Nanobody substitutions against a bacterial DUF2442 protein

How does a binder cover a surface that is partly oily and partly charged? On this bacterial DUF2442 domain-containing protein, the site is a set of strands and adjoining loops where a tryptophan and valines lie among lysine, arginine and acidic side chains. Burying the nonpolar groups is generally favorable, but polar groups that lose their water need new partners. The binder here is a nanobody (VHH) of 116 residues.

The target sequence, which may be one domain of the protein: MLHLIDAKYVSDYRIWVSFDDGSDGVVNLSNLLKGPIFEPLKEFDQFKAFTVDPELETVVWSNGADLAPEFLKAHLEPNH

The starting nanobody: QVQLQESGGGLVQPGGSLRLSCAASGDISSLYLSGWYRQSPGKQRELVATILTTPNGVHVYSVKGRFTISRENAKNAWYLQMNSLKPEDTGVYYCHAIRTKSGESWGQGTQVTVSS

A model of the two together, with the target as the first chain:
Amino acid sequence: MLHLIDAKYVSDYRIWVSFDDGSDGVVNLSNLLKGPIFEPLKEFDQFKAFTVDPELETVVWSNGADLAPEFLKAHLEPNH
Amino acid sequence: QVQLQESGGGLVQPGGSLRLSCAASGDISSLYLSGWYRQSPGKQRELVATILTTPNGVHVYSVKGRFTISRENAKNAWYLQMNSLKPEDTGVYYCHAIRTKSGESWGQGTQVTVSS
């Protein structure tokens, strides 16, 4: 089971994430914030206000939105 | 707050290379983000590459494989090596820094023009 260890804001709608399998990378969420619960996150102050929830072991925003570790890992941008 | 100054821009033919330098006015080892953005005509400023410093380590991220960011803490500088340049890379390149969650710093920008 994949768990998120850490997440940090990078730029625009990009966050850096690290996982307990030793992998890490950047996810660009600019085209992935779809649906009513994610629409408020298009405001940058709201988007930046995420935390890593210790029980869900993933990123959570204050309005209750979250993204699964597997989803985040599947959408890692290539790092060159 | 750190003051930033870019250098190394200029005119280059497609396929050529440029190395941009960002000189900072003070210690850069504690910067949360130290990176490069660019702005092409008619477009919004976009991230090119950055170095993220966290308690878990230093993480390098570059949007394009043709571009490599590096940092020299002892010289208070970081660099963007741009290879295999294309006309689409034309724009103003800005160095950018954020110290530990407070205050962004931007350079004045350096023009890169890739033209045949």

Residues are numbered sequentially along each chain, not by an antibody scheme. All structures and outcomes here are computed, with a predicted interface score standing in for an experiment.

At the start, the binder's CDR1 places Y32 at the backbone of target Y9, and L33 against target V10. In CDR2, L52, T54 and H59 gather around target W16. From the framework, Y37 hydrogen bonds to target S11, while V60, Y61 and S62 meet target V26, E77 and N79. Each mutant is built on the best design so far, called the baseline, and compared with it.

1. What does T100E, in CDR3, do to the starting design? The mutant ranks better. Neither the threonine nor the glutamate holds a steady contact with the target in these models, so the contacts do not explain the gain. The added negative charge could act at a distance, but that is conjecture. T100E enters the baseline.

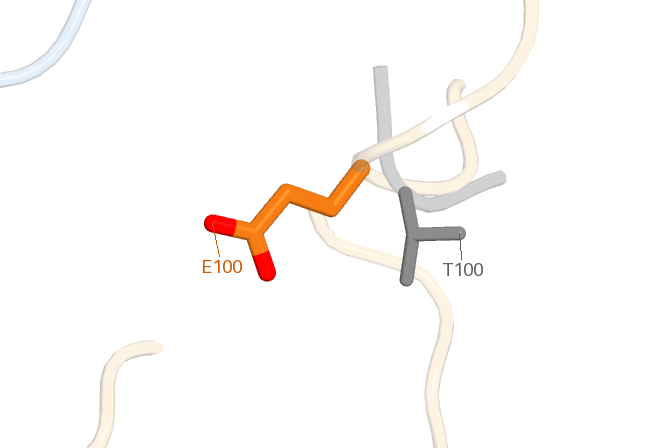
T100E is shown with no target residue close enough to draw; in the close-ups, old side chains are gray, new ones orange and target residues blue. Only one of the repeated predictions is pictured each time, with dashes for its possible hydrogen bonds; the text goes by what most predictions agree on, which may be fewer bonds.

2. How does the design respond to Y32V in CDR1? Predicted affinity is far lower. The binder's Y32 lies against target K8 and hydrogen bonds to the backbone of target Y9, whereas the valine mutant cannot be placed on the target with confidence. Valine is much shorter and has no hydroxyl, so it probably fills neither role. The tyrosine stays.

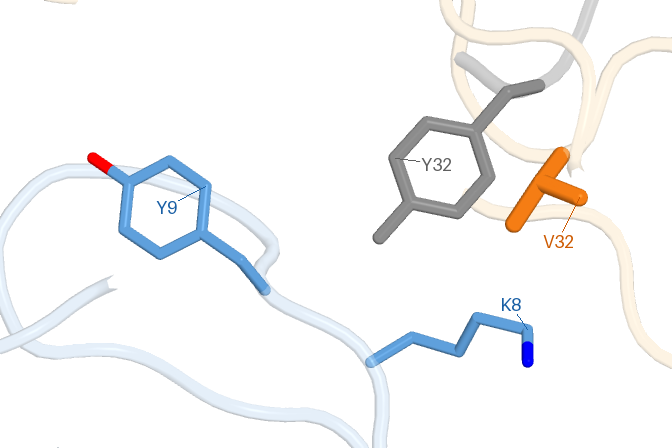
Y32V is shown with target K8 and Y9.

3. What about Y32F at the same position? It is inferior by the score, and its binding arrangement is uncertain. Phenylalanine retains the ring that could rest on target K8 and removes only the hydroxyl. That points to the hydrogen bond with the backbone of target Y9 as an important part of what tyrosine contributes. The baseline is unchanged.

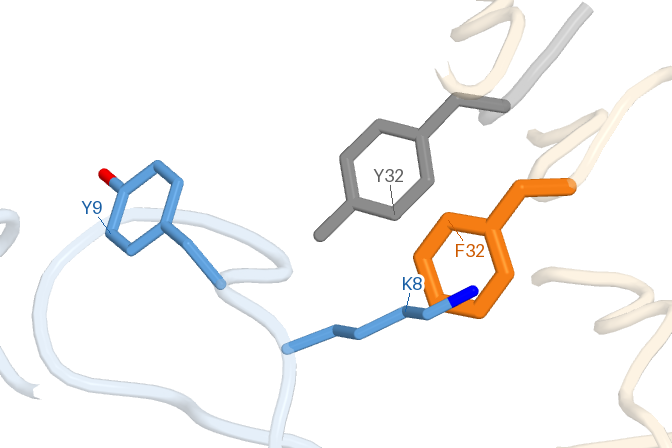
Y32F appears beside target K8 and Y9.

4. How does Y32M compare with the baseline? This mutant ranks worse, again without a reliable placement. Methionine is long and flexible enough that it might lie along target K8, but its side chain cannot donate a hydrogen bond to target Y9. It seems that nonpolar bulk alone does not replace tyrosine, and the substitution is dropped.

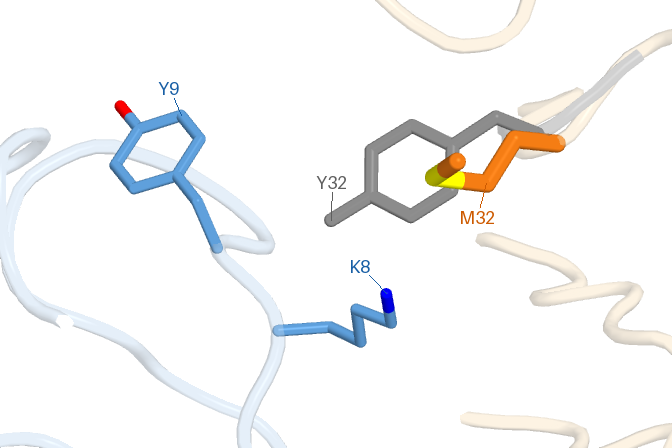
Y32M, laid onto the earlier design's pose, is shown with target K8 and Y9.

5. What happens when L52I and T54S are made together in CDR2? Predicted affinity is higher. Both positions touch target W16 before and after. Elsewhere, the binder's Y37 gains a hydrogen bond to target S11, H59 comes against target D24, and I98 meets target Y9. In exchange, L47 leaves target S11, and Y61 loses its packing and hydrogen bond with target R14. Moving a branch at 52 and removing a methyl group at 54 may let the nanobody settle differently around the tryptophan, though neither substitution can be credited alone. Both are carried forward.

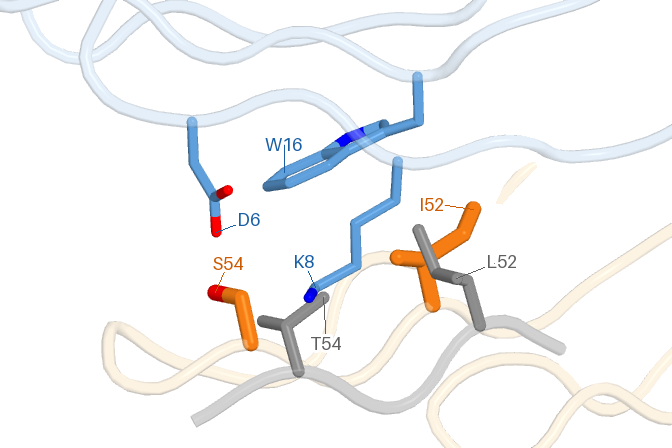
L52I and T54S are drawn with target D6, K8 and W16.

6. Where does the CDR2 pair I52V and H59N leave the design? It ranks far worse. In the baseline, I52 and H59 both lean on target W16, and H59 also touches and hydrogen bonds to target D24. The mutant has no dependable docked structure. Both replacements are smaller and may leave the tryptophan poorly covered, but their effects cannot be separated. Neither is kept.

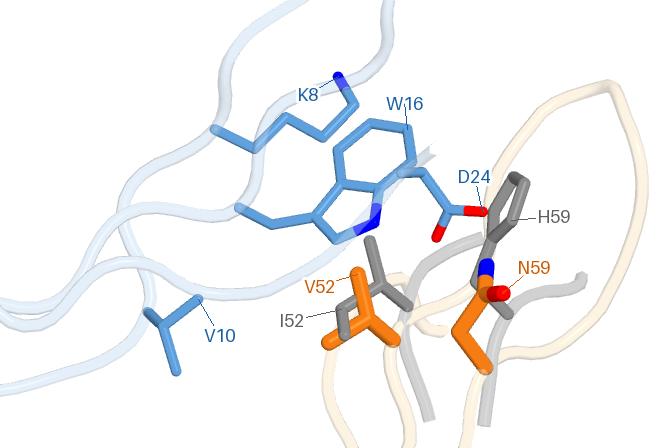
I52V and H59N are shown among target K8, V10, W16 and D24.

7. What is the effect of I52F with S54R? By the score, the pair is far inferior. I52 and S54 both sit against target W16, and with their replacements the model finds no convincing way to dock the nanobody. A rigid ring and a long cation may crowd this patch, and the arginine could also be repelled by nearby target K8. Either substitution might be responsible, and both are discarded.

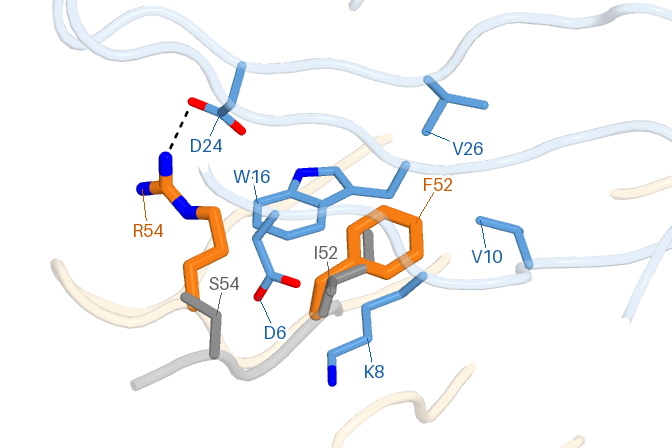
I52F and S54R are shown with target D6, K8, V10, W16, D24 and V26.

8. How do Y32L in CDR1 and T53R in CDR2 fare together? Predicted affinity is much lower, and the complex is poorly defined. Leucine cannot supply the hydrogen bond from Y32 to the backbone of target Y9. T53 only grazes target K8, and arginine there would bring like charges close. The earlier substitutions at 32 suggest that losing tyrosine is costly enough, so this mutant says little about T53R itself. The baseline stands.

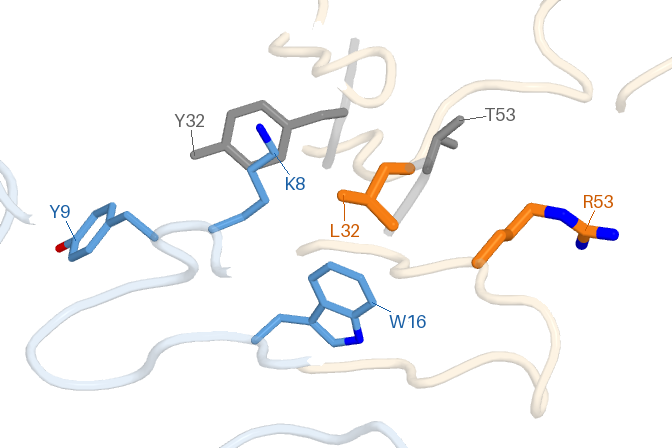
Y32L and T53R appear with target K8, Y9 and W16.

9. What follows from E100M in CDR3? The mutant ranks far worse. In the current baseline, E100 forms a salt bridge with target K8, a contact not seen when the glutamate first went in. Methionine has similar reach but no charge, and it makes no lasting contact with the target. Since neutral threonine is also inferior at this position, the negative charge is the likely asset. E100 remains.

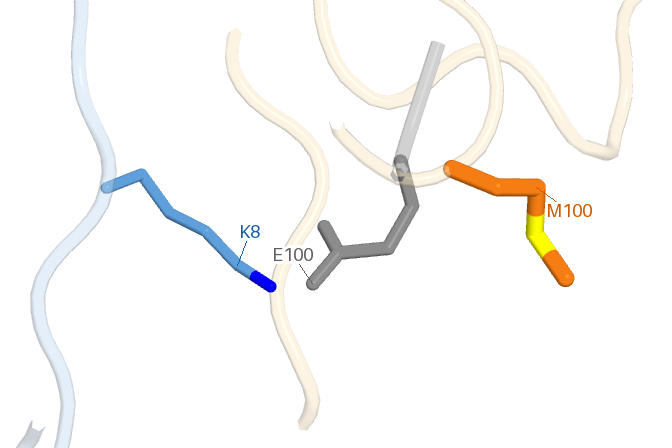
E100M is drawn next to target K8.

10. And E104L, further along CDR3? Predicted affinity is about the same. The binder's E104 makes a salt bridge with target K48, and leucine gives this up without finding a steady partner of its own. The bridge appears to add little, perhaps because an exposed ion pair competes with water. A salt bridge in a model therefore need not be an important one. The baseline keeps E104.

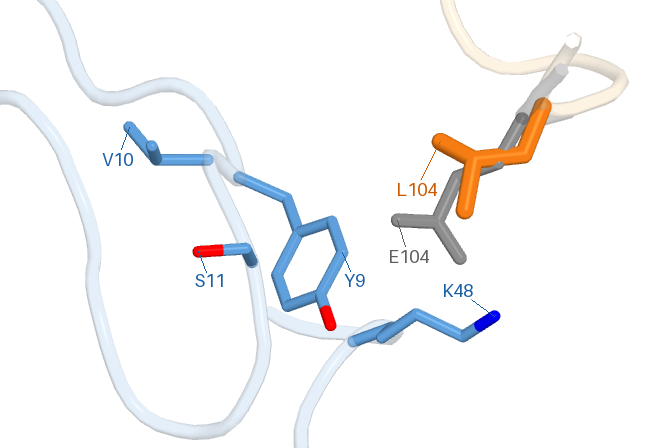
E104L is shown with target Y9, V10, S11 and K48.

11. What comes of combining L33M in CDR1 with E104D? The result is far inferior by the score. M33 still rests on target V10, as L33 does, while the shorter D104 loses the bridge to target K48. The binder's L47 moves from target R14 to S11, Y61 regains its packing and hydrogen bond with target R14, and the contacts of Y37 with target S11 and H59 with target D24 disappear. Because E104L loses the same bridge harmlessly, suspicion falls on L33M, but no mutant tests it alone. Neither substitution is adopted.

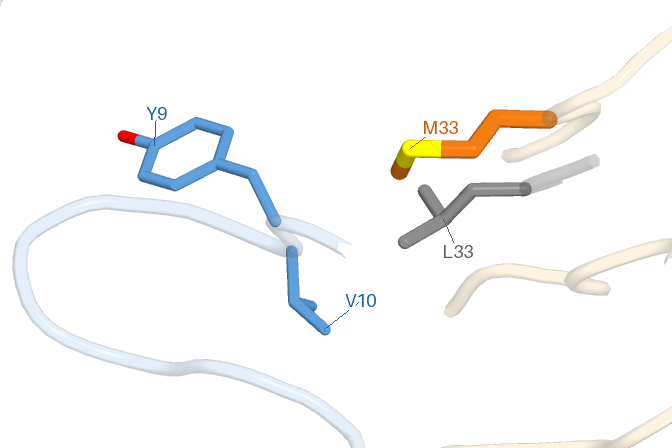
L33M is shown with target Y9 and V10.

12. How does Y32F behave on the present baseline? It ranks far worse. F32 still lies against target K8 and now touches target W16, but the hydrogen bond to the backbone of target Y9 is gone and the nanobody shifts. The binder's Y61 picks up packing and a hydrogen bond with target R14, while Y37 loses target S11, L47 loses target R14, and H59 loses target W16. The hydroxyl thus seems to help set the position of the whole binder. Y32 is retained.

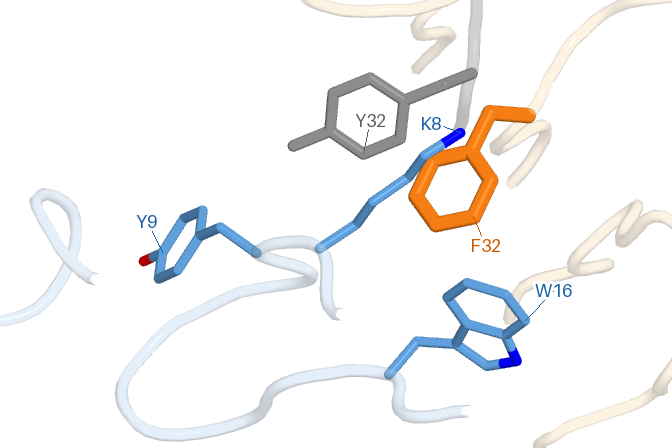
Y32F is drawn with target K8, Y9 and W16.

13. What does I52M do by itself? Predicted affinity is far lower. I52 sits against target W16, whereas the methionine mutant has no trustworthy position on the target. Methionine is hydrophobic and similar in volume, but unbranched and more flexible, so shape probably matters here as well as oiliness. Isoleucine stays.

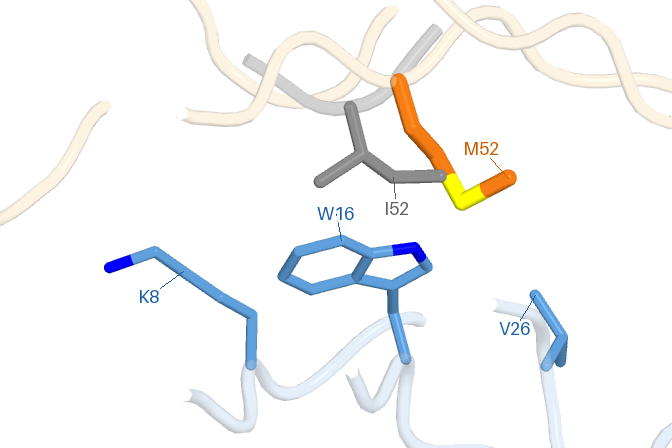
I52M appears with target K8, W16 and V26.

14. How does P55K in CDR2 turn out? This mutant is superior by the score. P55 only brushes target D6, while K55 lies against target I5. The methylene groups of lysine can cover a nonpolar neighbor while its charged tip stays in water, and removing proline may also relax the loop. No salt bridge with target D6 is seen, so charge pairing is not an established explanation. P55K joins the baseline.

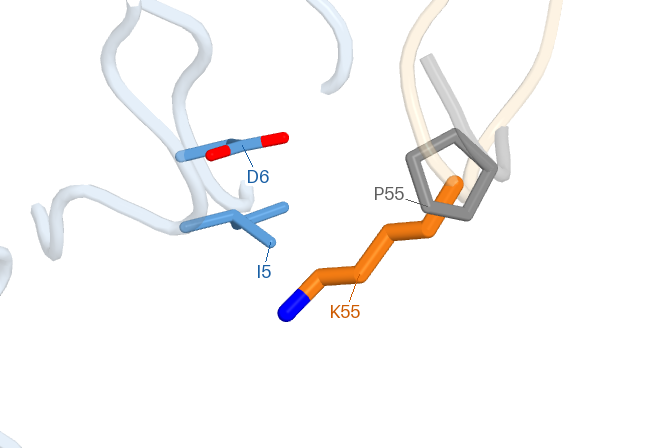
P55K is shown beside target I5 and D6.

15. What do S30K in CDR1 and R99D in CDR3 change? The mutant ranks about level with the baseline. Neither position has a persistent contact with the target, before or after. Adding one charge and reversing another probably matters little because these side chains lie outside the interface. The pair is not carried forward.

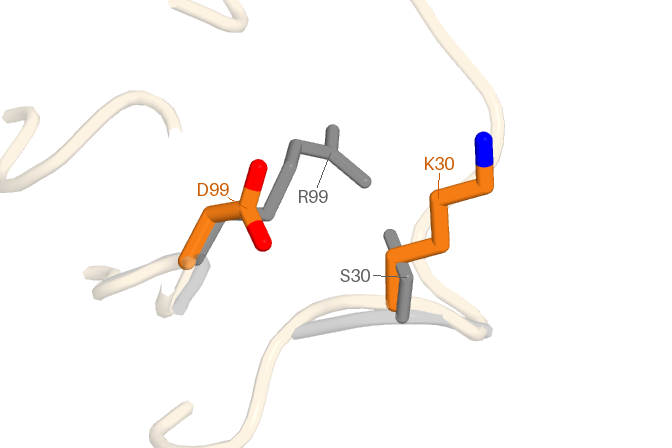
S30K and R99D are shown, with no target residue near enough to draw.

16. What is the outcome of I52S? It is far inferior by the score. The contact between I52 and target W16 gives way to a complex that cannot be modelled with confidence. Small, polar serine would leave nonpolar surface uncovered. Together with the other substitutions here, this suggests a need for a branched hydrocarbon the size of leucine or isoleucine. The baseline holds.

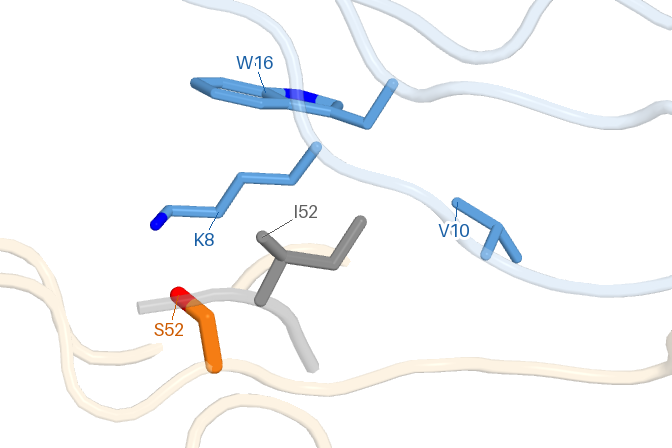
I52S, laid onto the earlier design's pose, is shown with target K8, V10 and W16.

17. How does CDR3 respond to K101S and S102F? Predicted affinity is essentially unchanged. Neither the old nor the new side chains engage the target steadily. An added aromatic ring presumably brings no benefit without a surface to lie on. Both substitutions are left out.

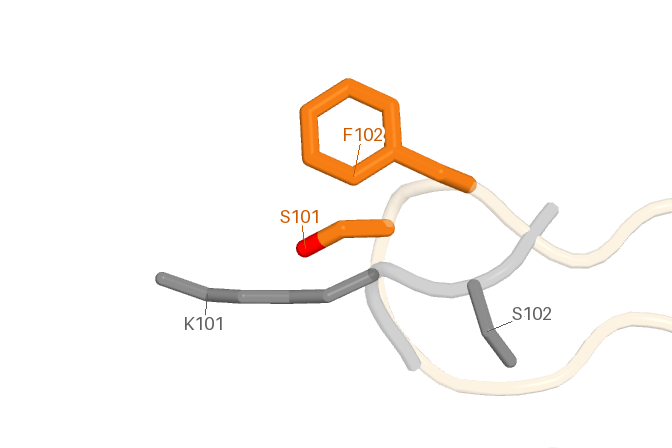
K101S and S102F are shown, with no target residue within drawing range.

18. What about R99D paired with K101S? The two designs rank about equally. Both CDR3 positions remain without a stable target contact, although the loop becomes considerably more negative. This suggests that the value of E100 comes from where its charge sits, more than from the net charge of the loop. The baseline does not change.

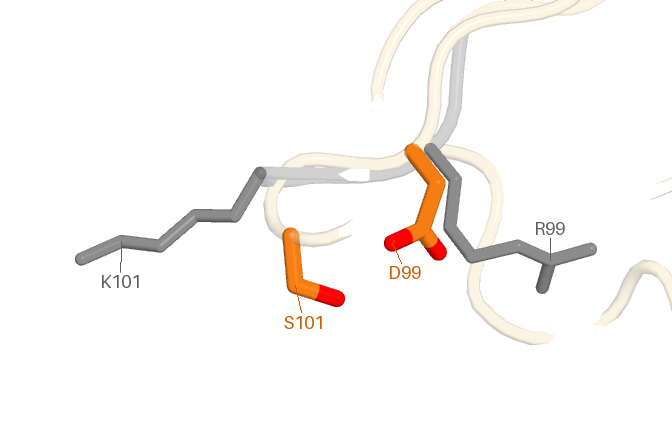
R99D and K101S appear without target residues, as none is close enough to draw.

The best design overall is mutant 14, which carries L52I, T54S, P55K and T100E. It ranks far better than the starting nanobody, and its interface is predicted with confidence.

Its sequence: QVQLQESGGGLVQPGGSLRLSCAASGDISSLYLSGWYRQSPGKQRELVATIITSKNGVHVYSVKGRFTISRENAKNAWYLQMNSLKPEDTGVYYCHAIREKSGESWGQGTQVTVSS

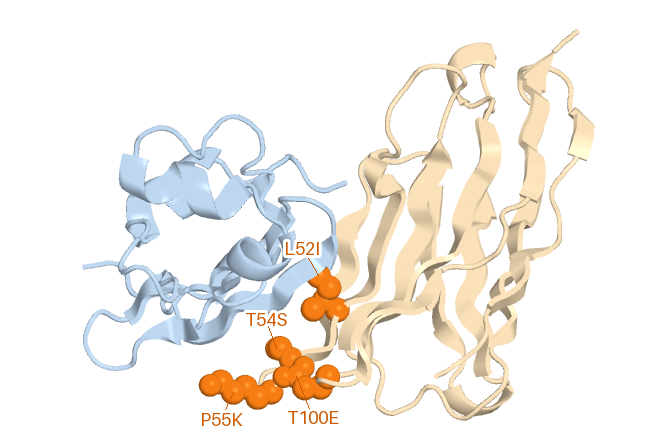
The whole final complex is shown with the target in pale blue, the binder in pale orange and the side chains that differ from the start as orange spheres.

What, then, does this target want from a binder? The predictions favor tyrosine at binder position 32, with its ring on target K8 and its hydroxyl at the backbone of target Y9. They favor glutamate at 100 to pair with that same lysine. Against target W16 they favor a branched aliphatic residue at 52, with isoleucine alongside serine at 54 the best combination tried. At 55, lysine reaching target I5 is preferred to proline.

The binder's L33 on target V10 and H59 on target W16 and D24 are prudent to keep, though each is changed only as part of a pair. The modelled interface also includes I98 on target Y9 and a broad framework contribution, none of it tested by substitution. There, Y37 meets target S11, R45 pairs with target D12, L47 rests on target R14, and V60 through V63 hold target V26, E77, N79 and H80, partly through backbone hydrogen bonds.

The predictions argue against removing the hydroxyl at 32 or the charge at 100, against methionine or serine at 52, and against shrinking 52 and 59 together or enlarging 52 and 54 together. The substitutions tried at 30, 99, 101 and 102 bring no predicted gain, and the bridge from E104 to target K48 looks dispensable. The computed preference is for a close fit around target K8, Y9 and W16, with charge placed where it has a partner.